The target is a bacterial DNA-binding ferritin-like protein of the Dps family.

Target sequence: MSISTFISKVIGDKTQWRQYKARAKQLPPSYRTALEALERYLTYFGTGGDGTAMYADLVDLFEQSAANQTPIRQIVGEDPVEFIEAFVRNYPKGQWILRERERLTNALARAAEEQAKSV

Starting minibinder sequence: GLSEDEKIIIIAAKLYKVGEKIAKETGDEELMNRALDKIIYKMFEMLDDDDDDDDDDDDEVFSELEQILLNILRDALN

Backbone model:
């Protein structure tokens, strides 16, 4: 990926991030506080190419929950880490570790094939 | 000082150069691309504060993001 391609991606993703933050800031205060805590956790782990979709879906959930007056504890359950990690599983392309698991699996399959050919 | 967009572009360019140097040293450009993608949203979160009009914050933000990038690359190489 070239620097110009990377910069273009960053600019495009920033536009989507602004739209997400504008929606998050309009949430009622308790919902906004909860969403911002989840957001901070998510940005630490990174999501790669699915990040825009993930944050949009998260704010969709909180907007719908606020409209329905769903208690925050009912949204996230007793363990918010368990909730957010389950949520992230829906975005496998953004999870770096899943990409590395695939790389490992493919590399060992290739090595085994090469060994079979030289026997 | 600088607008938020200008800060983002400068920091992103610096992070790309760190990643490019490491990709040349390791021969793994795909790893560089994945690591750069991972830190984009952390950068947005760090720069998205309403009180962020201090140019000195750019150096602190870049330094923290650089460490995150290097940690991702180190973990992937091990």
């Amino acid at each position: 990926m070239s620097i110009s391609t990377f910069i273009s991606k960053v600019i495009g993703d920033k536009t989507q991030w602004r739209q997400y933050k504008a929606r998050a800031k309009q949430l009622p205060p308790s919902y906004r506080t909860a969403l911002e805590a989840l957001e901070r956790y998510l940005t630490y782990f990174g999501t790669g190419g699915d990040g825009t979709a993930m944050y949009a879906d998260l704010v969709d959930l909180f907007e719908q929950s606020a409209a329905n007056q769903t208690p925050i504890r009912q949204i996230v359950g007793e363990d918010p880490v368990e909730f957010i990690e389950a949520f992230v599983r829906n975005y496998p392309k953004g999870q770096w570790i899943l990409r590395e698991r695939e790389r490992l699996t493919n590399a060992l399959a290739r090595a085994a094939e090469e060994q079979a050919k030289s026997v | 000082g600088l607008s938020e967009d200008e800060k983002i572009i400068i920091i992103a360019a610096k992070l790309y150069k760190v990643g490019e140097k490491i990709a040349k040293e390791t021969g793994d450009e795909e790893l560089m691309n994945r690591a750069l993608d991972k830190i984009i949203y952390k950068m947005f979160e760090m720069l998205d504060d309403d009180d962020d009009d201090d140019d000195d914050d750019d150096d602190e933000v870049f330094s923290e993001l650089e460490q995150i990038l290097l940690n991702i690359l180190r973990d992937a190489l091990n």

All structures and outcomes described here are predictions from models, and none has been checked by experiment.

The first step introduces K38->Q and E45->Y, and the variant is predicted to bind more tightly. Both positions lie in binder helix 2. E45 forms a salt bridge with target R40 and rests against W17 and T43. The tyrosine hydrogen-bonds to R40 instead and extends the packing to target E39 and Y44, so its ring plausibly covers this patch better. Q38 settles against target G46, T47 and G48, which the lysine only grazes. Either mutation may be responsible, and both enter the parent sequence.

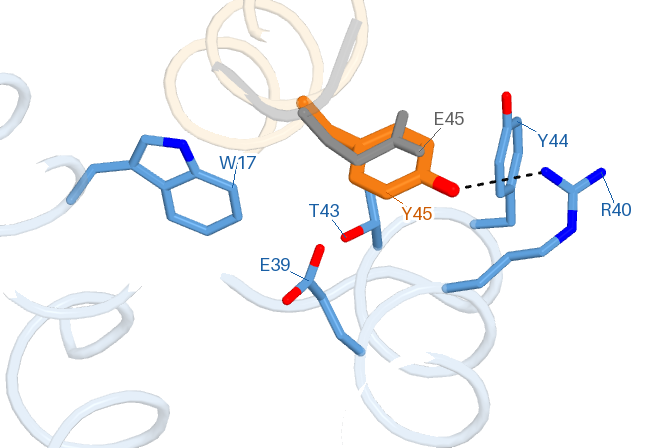
E45->Y beside target W17, E39, R40, T43 and Y44, with the old side chain in gray, the new one in orange and target residues in blue. Here and below, any dashes link polar atoms that lie close in one sampled model; a bond that most other predictions lack is treated as absent in the text.

Combining D5->E in helix 1 with K42->Y in helix 2 is predicted to weaken binding. The longer acid at position 5 loses the salt bridge to target R18. Y42 lies against target T43 and Y44 but lacks the lysine's hydrogen bond to the T43 backbone. Nearby, binder Y41 loses a hydrogen bond to target T52 and binder Y45 leaves target W17, suggesting that the added ring may unsettle its neighbors.

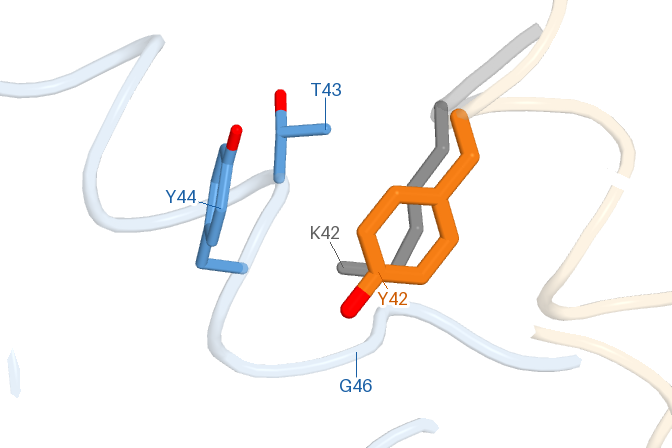
K42->Y with target T43, Y44 and G46.

With Q38->V and K42->A, the design is a poorer predicted binder than the parent sequence. V38 contacts target W96 in place of the G46 to G48 loop, while A42 scarcely reaches target T43 and has no side-chain donor for its backbone. Helix 2 thus has less contact with this stretch of the target, although the cost cannot be assigned to either mutation alone.

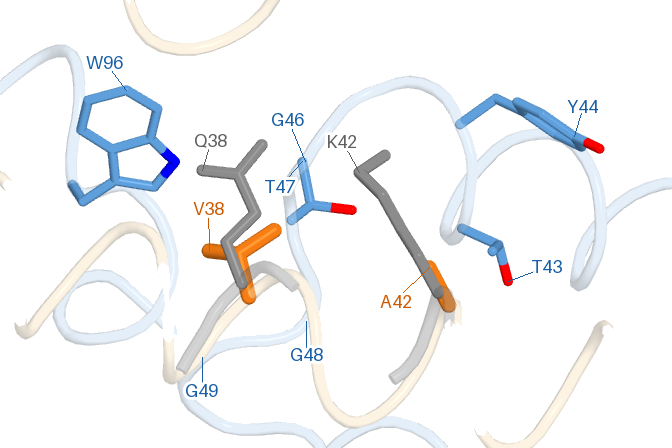
Q38->V and K42->A near target T43, Y44, G46 to G49 and W96.

The next step pairs I40->Y with Y45->Q, and the result is predicted to bind worse. In helix 2, Y40 retains the isoleucine's contacts with target F6 and V10 and adds a hydrogen bond to D13. Q45 still meets target W17, E39 and T43 but gives up R40 and Y44, and binder K42 now sits near the like charge of target R40. The new hydrogen bond apparently does not offset these changes.

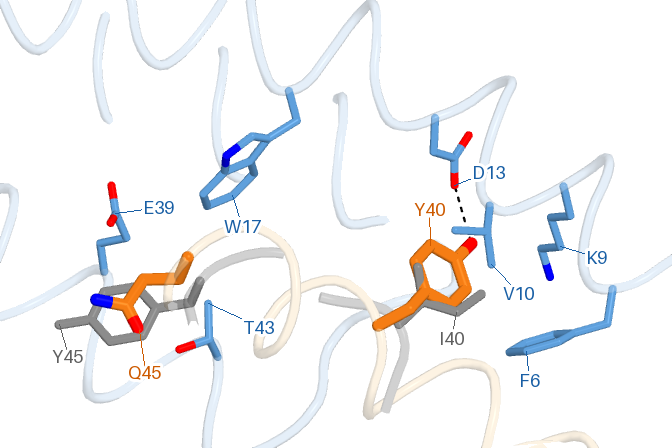
Y45->Q and I40->Y among target F6, V10, D13, W17, E39 and T43.

A variant carrying M43->W in helix 2 and A76->Y in helix 3 is predicted to bind more weakly. Both original residues make only glancing contact, whereas W43 rests on target V10 and Y76 on target W96. However, packing is lost between binder K42 and target T43, and between binder Y45 and target W17. Bulk at the margins may come at the expense of the central fit.

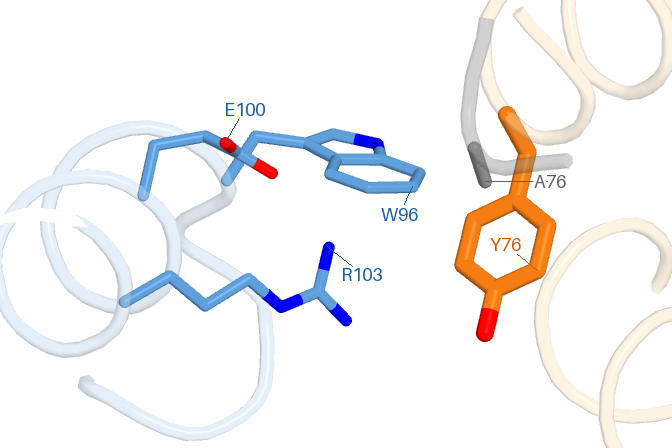
A76->Y with target W96, E100 and R103.

Together, I40->S and the loop mutation D50->L are predicted to weaken binding. The small, polar serine hardly reaches target F6 and V10, a hydrophobic surface that isoleucine covers. Leucine at position 50 removes a salt bridge to target K25 and finds no lasting contact of its own. Either loss could account for the outcome.

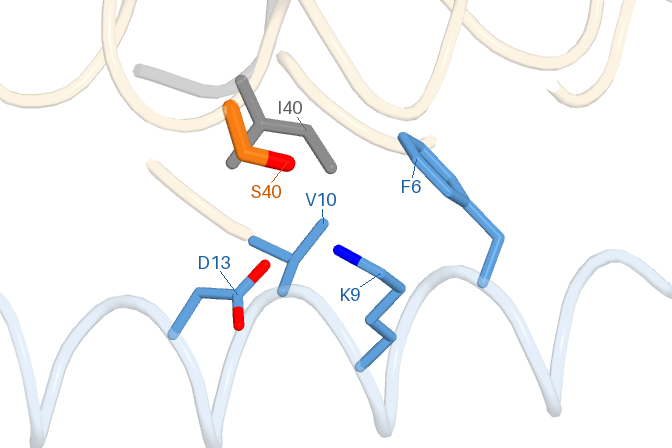
I40->S facing target F6, K9, V10 and D13.

Introducing Y41->L and F44->Y in helix 2 gives a far poorer predicted binder. Y41 hydrogen-bonds to target D13 and T52 while lying against W17, G51 and Y55, and leucine preserves only the latter group. At binder position 44, tyrosine keeps the phenylalanine's packing with target V10, D13, K14 and W17 and adds hydrogen bonds to the V10 and K14 backbone. A poorer fit of leucine, the cost of burying a new hydroxyl, or both may be involved.

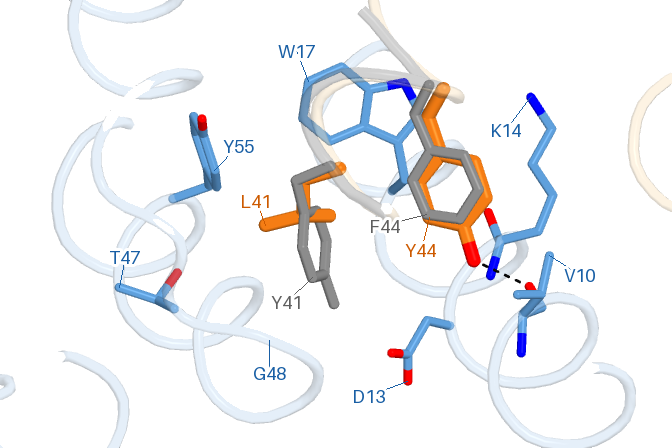
Y41->L and F44->Y with target V10, D13, K14, W17 and Y55.

The helix 2 mutations D37->E and Y41->Q leave predicted binding about the same. Q41 stays against target W17, G51 and Y55 without the tyrosine's hydrogen bonds to D13 and T52. The acid at position 37 switches its salt bridge from target K9 to K93 while lying along K9. Either E37 compensates, or a polar glutamine is tolerated in this partly polar site. The parent sequence is retained.

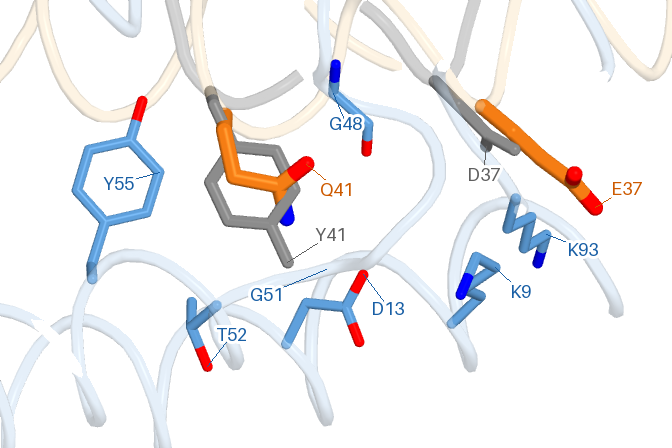
Y41->Q and D37->E near target K9, D13, G51, T52, Y55 and K93.

In the next step, R34->N and K42->P in helix 2 are predicted to strengthen binding. R34 lies close to target R99, and the neutral asparagine, which makes no persistent contact here, probably relieves that repulsion. P42 only brushes target T43 and T47 and forfeits the hydrogen bond to the T43 backbone, so that bond appears dispensable. Binder Y41 and Y45 also lose hydrogen bonding, but binder L36, M43 and M46 gain packing with target M1, V10 and Y44, respectively. Proline may alter how the helix sits, though its effect is not isolated. Both mutations join the parent sequence.

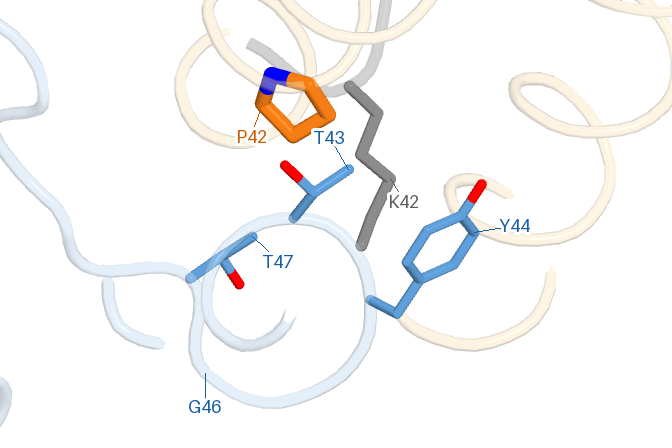
K42->P beside target T43, Y44, G46 and T47.

On this parent sequence, L31->N with Y41->H is predicted to bind worse. Early in helix 2, N31 gains a hydrogen bond to target R99 where leucine has no regular partner. H41 keeps target W17, G51 and Y55 but loses D13 and T52, and binder I68 separates from target Y44. The shorter, rigid ring may suit the site less well than tyrosine or a flexible glutamine.

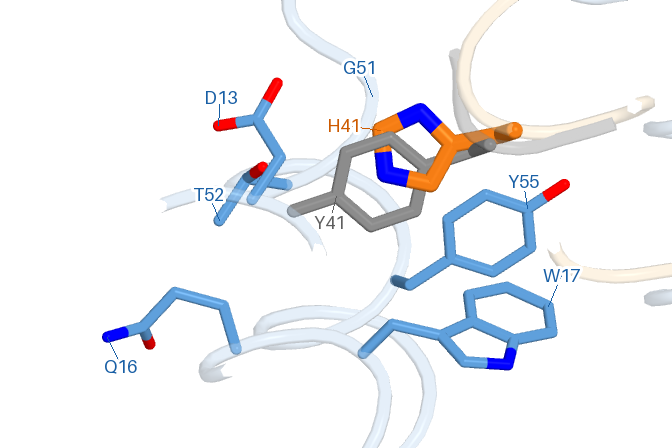
Y41->H among target D13, W17, G51, T52 and Y55.

The design with E29->D and N33->Y is predicted to bind much more weakly. These helix 2 positions face the target's N terminus, where E29 hydrogen-bonds to the backbone of target M1 and N33 lies against the same residue. The shorter aspartate loses that bond, although Y33 forms one of its own. Binder L36, I40 and M43 lose their packing with target M1, K9 and V10, respectively, so the cost may come from a shift along the helix.

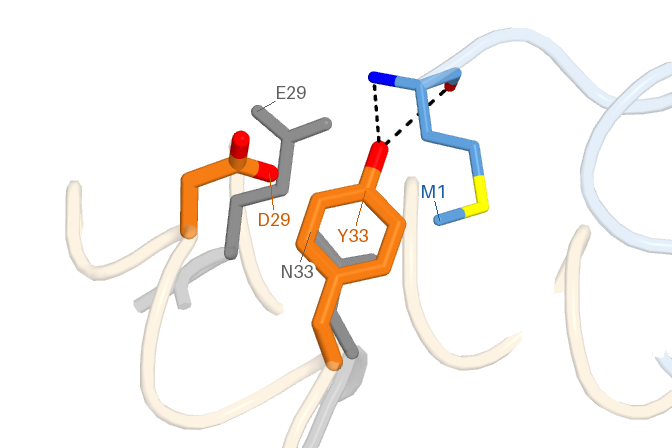
N33->Y and E29->D around target M1.

Pairing L31->Q with A76->Y yields a much poorer predicted binder. Neither leucine nor glutamine at position 31 engages the target consistently. Y76 reaches target W96, whereas alanine only skims E100, but binder L36, M43 and Y45 come away from target M1, V10 and W17, respectively. Both variants containing Y76 lose that W17 contact, which implicates the large side chain without isolating it.

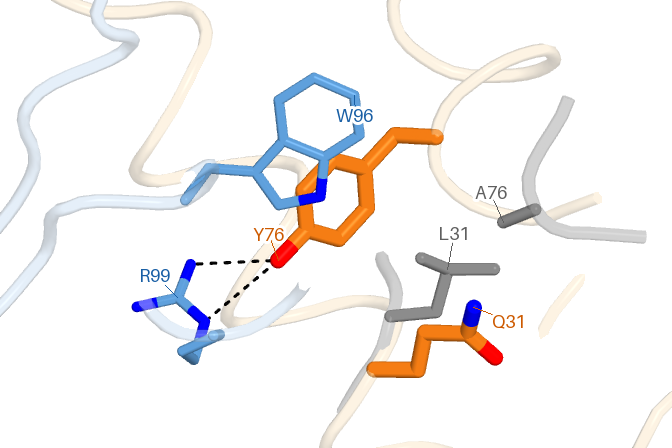
A76->Y and L31->Q near target W96 and R99, with the old binder superposed on the new pose.

The following step makes E4->Q and Y45->R, which are predicted to weaken binding greatly. Neutralizing E4 in helix 1 removes its salt bridge and nearly all its contact with target K14. R45 meets the same target residues as the tyrosine (W17, E39, R40 and T43) and pairs with E39, but it also brings a positive charge close to R40. A patch with adjacent opposite charges may be better served by a neutral aromatic residue.

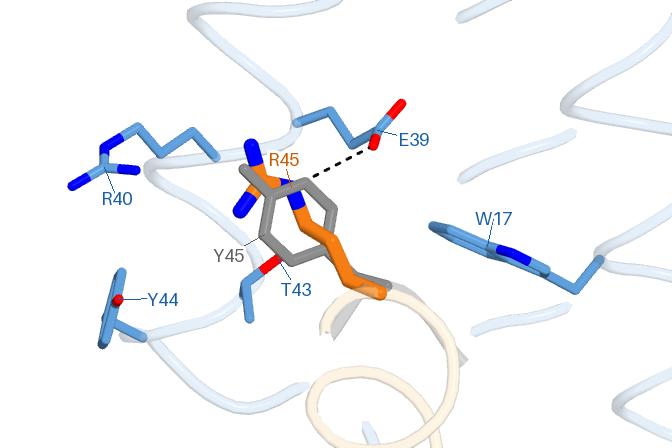
Y45->R with target W17, E39, R40, T43 and Y44.

With Y16->M in helix 1 and Q38->F in helix 2, the design is predicted to bind far worse. In the parent sequence, Y16 hydrogen-bonds to the backbone of target M1 and I3 and nestles against S2, I3 and F6. Q38 hydrogen-bonds to target T47 and the G94 backbone. Neither replacement offers equivalent polar groups, but the variant cannot be placed reliably on the target, so its contacts are unknown.

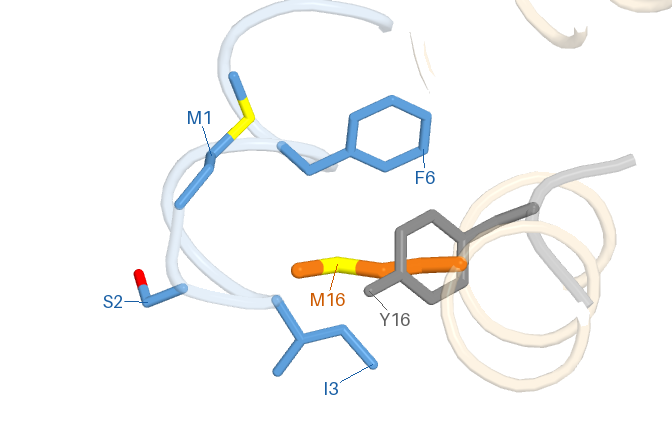
Y16->M beside target M1, S2, I3 and F6.

The adjacent helix 1 mutations A12->M and A13->K produce a poorer predicted binder. M12 adds target F6 to the alanine's contact with V10, and K13 lies against target I3 and I7, which alanine scarcely reaches. Elsewhere, binder M43 loses target V10, and binder M46 and I68 lose target Y44. Larger side chains here may tilt the binder away from its other contacts.

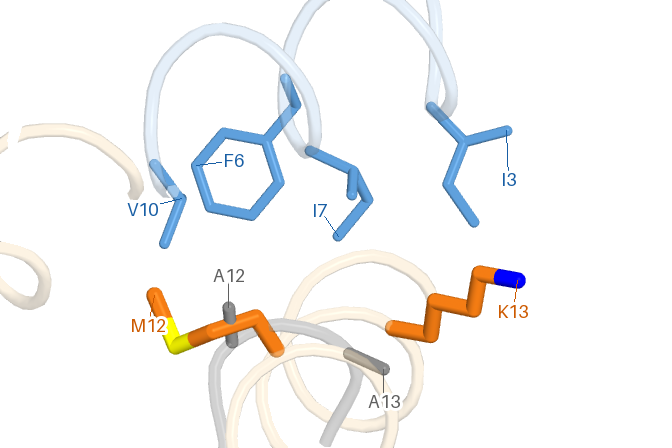
A12->M and A13->K facing target I3, F6, I7 and V10.

When N33->K accompanies Y41->L, the variant is predicted to bind more weakly. K33 contacts target M1 as the asparagine does. L41 retains only target W17 and G51, losing D13, Y55 and the hydrogen bond to T52. Position 41 is therefore the likelier cause, consistent with the earlier leucine variant.

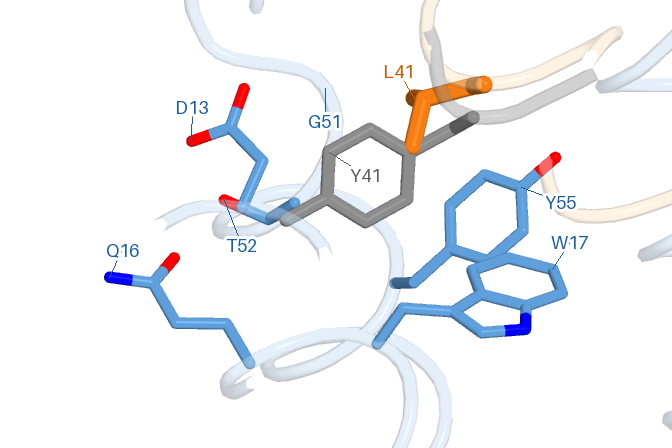
Y41->L among target D13, W17, G51, T52 and Y55.

A step combining the loop mutation D28->S with E64->F in helix 3 gives a better predicted binder. F64 packs against target Y44, which the glutamate only grazes, while binder I68 withdraws from it. Binder Y45 also gains target Y44 and binder I40 gains target D13, though binder M43 leaves target V10. S28 gives up a salt bridge to target R103 with nothing in its place. Aromatic packing is a plausible source of the gain, but the mutations are not tested apart. Both pass into the parent sequence.

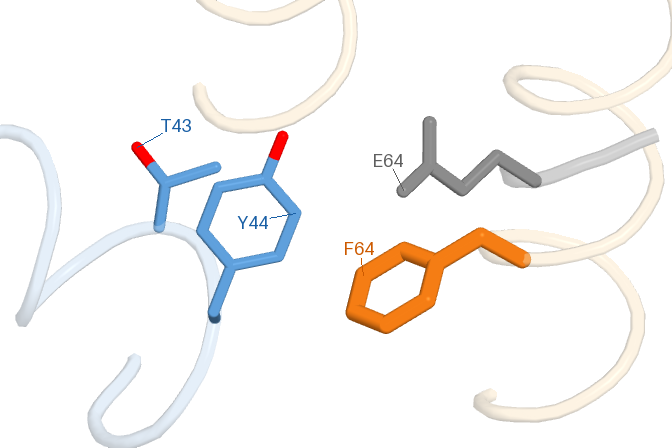
E64->F with target T43 and Y44.

The helix 1 variant with D5->E and I8->V is predicted to bind about as well as the parent sequence. This time E5 preserves the salt bridge to target R18. The smaller V8 loses the isoleucine's contact with target K14 and only brushes V10, apparently at little cost. Neither mutation is kept.

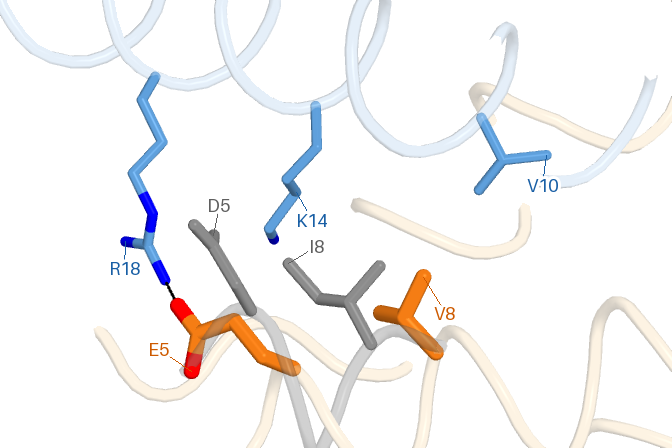
D5->E and I8->V near target V10, K14 and R18.

The best design overall carries D28->S, R34->N, K38->Q, K42->P, E45->Y and E64->F, and it is predicted to bind much more tightly than the starting minibinder.

Final sequence: GLSEDEKIIIIAAKLYKVGEKIAKETGSEELMNNALDQIIYPMFYMLDDDDDDDDDDDDEVFSFLEQILLNILRDALN

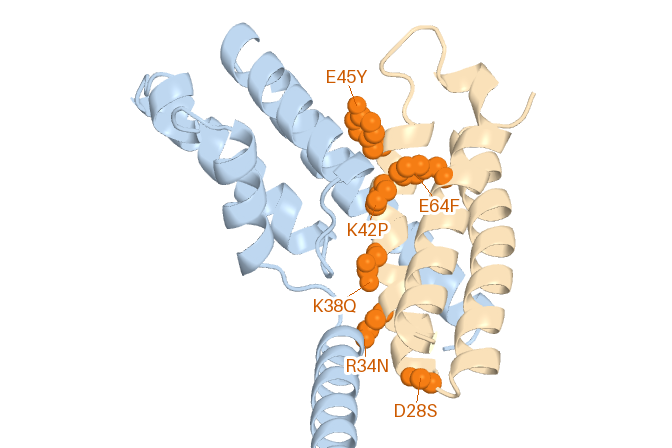
The whole final complex, with the target in pale blue, the binder in pale orange and side chains that differ from the start as orange spheres.

For this target, the predictions favor a hydrophobic and aromatic face on binder helix 2. Binder L36, I40 and F44 cover the target helix from F6 to W17. Tyrosine at position 41 combines packing with hydrogen bonds to target D13 and T52, and only glutamine, alongside E37, matches it among the replacements tried. Tyrosine at 45 spans target W17, E39, R40 and T43, and it joins a phenylalanine at 64 against target Y44. Around this core, the favored designs keep Y16 and E29 bonded to the target's N-terminal backbone, acids at 4 and 5 opposite target K14 and R18, and alanines at 12 and 13. They also carry glutamine at 38 and a neutral residue at 34 together with proline at 42.

The predictions disfavor positive charge beside target R40 or R99, serine at binder position 40, leucine or histidine at 41, and bulky residues at 12, 13, 33 or 76. Because every step changes two positions, these preferences remain inferences. Across the series, a new local contact often fails to improve predicted binding when established packing is lost elsewhere.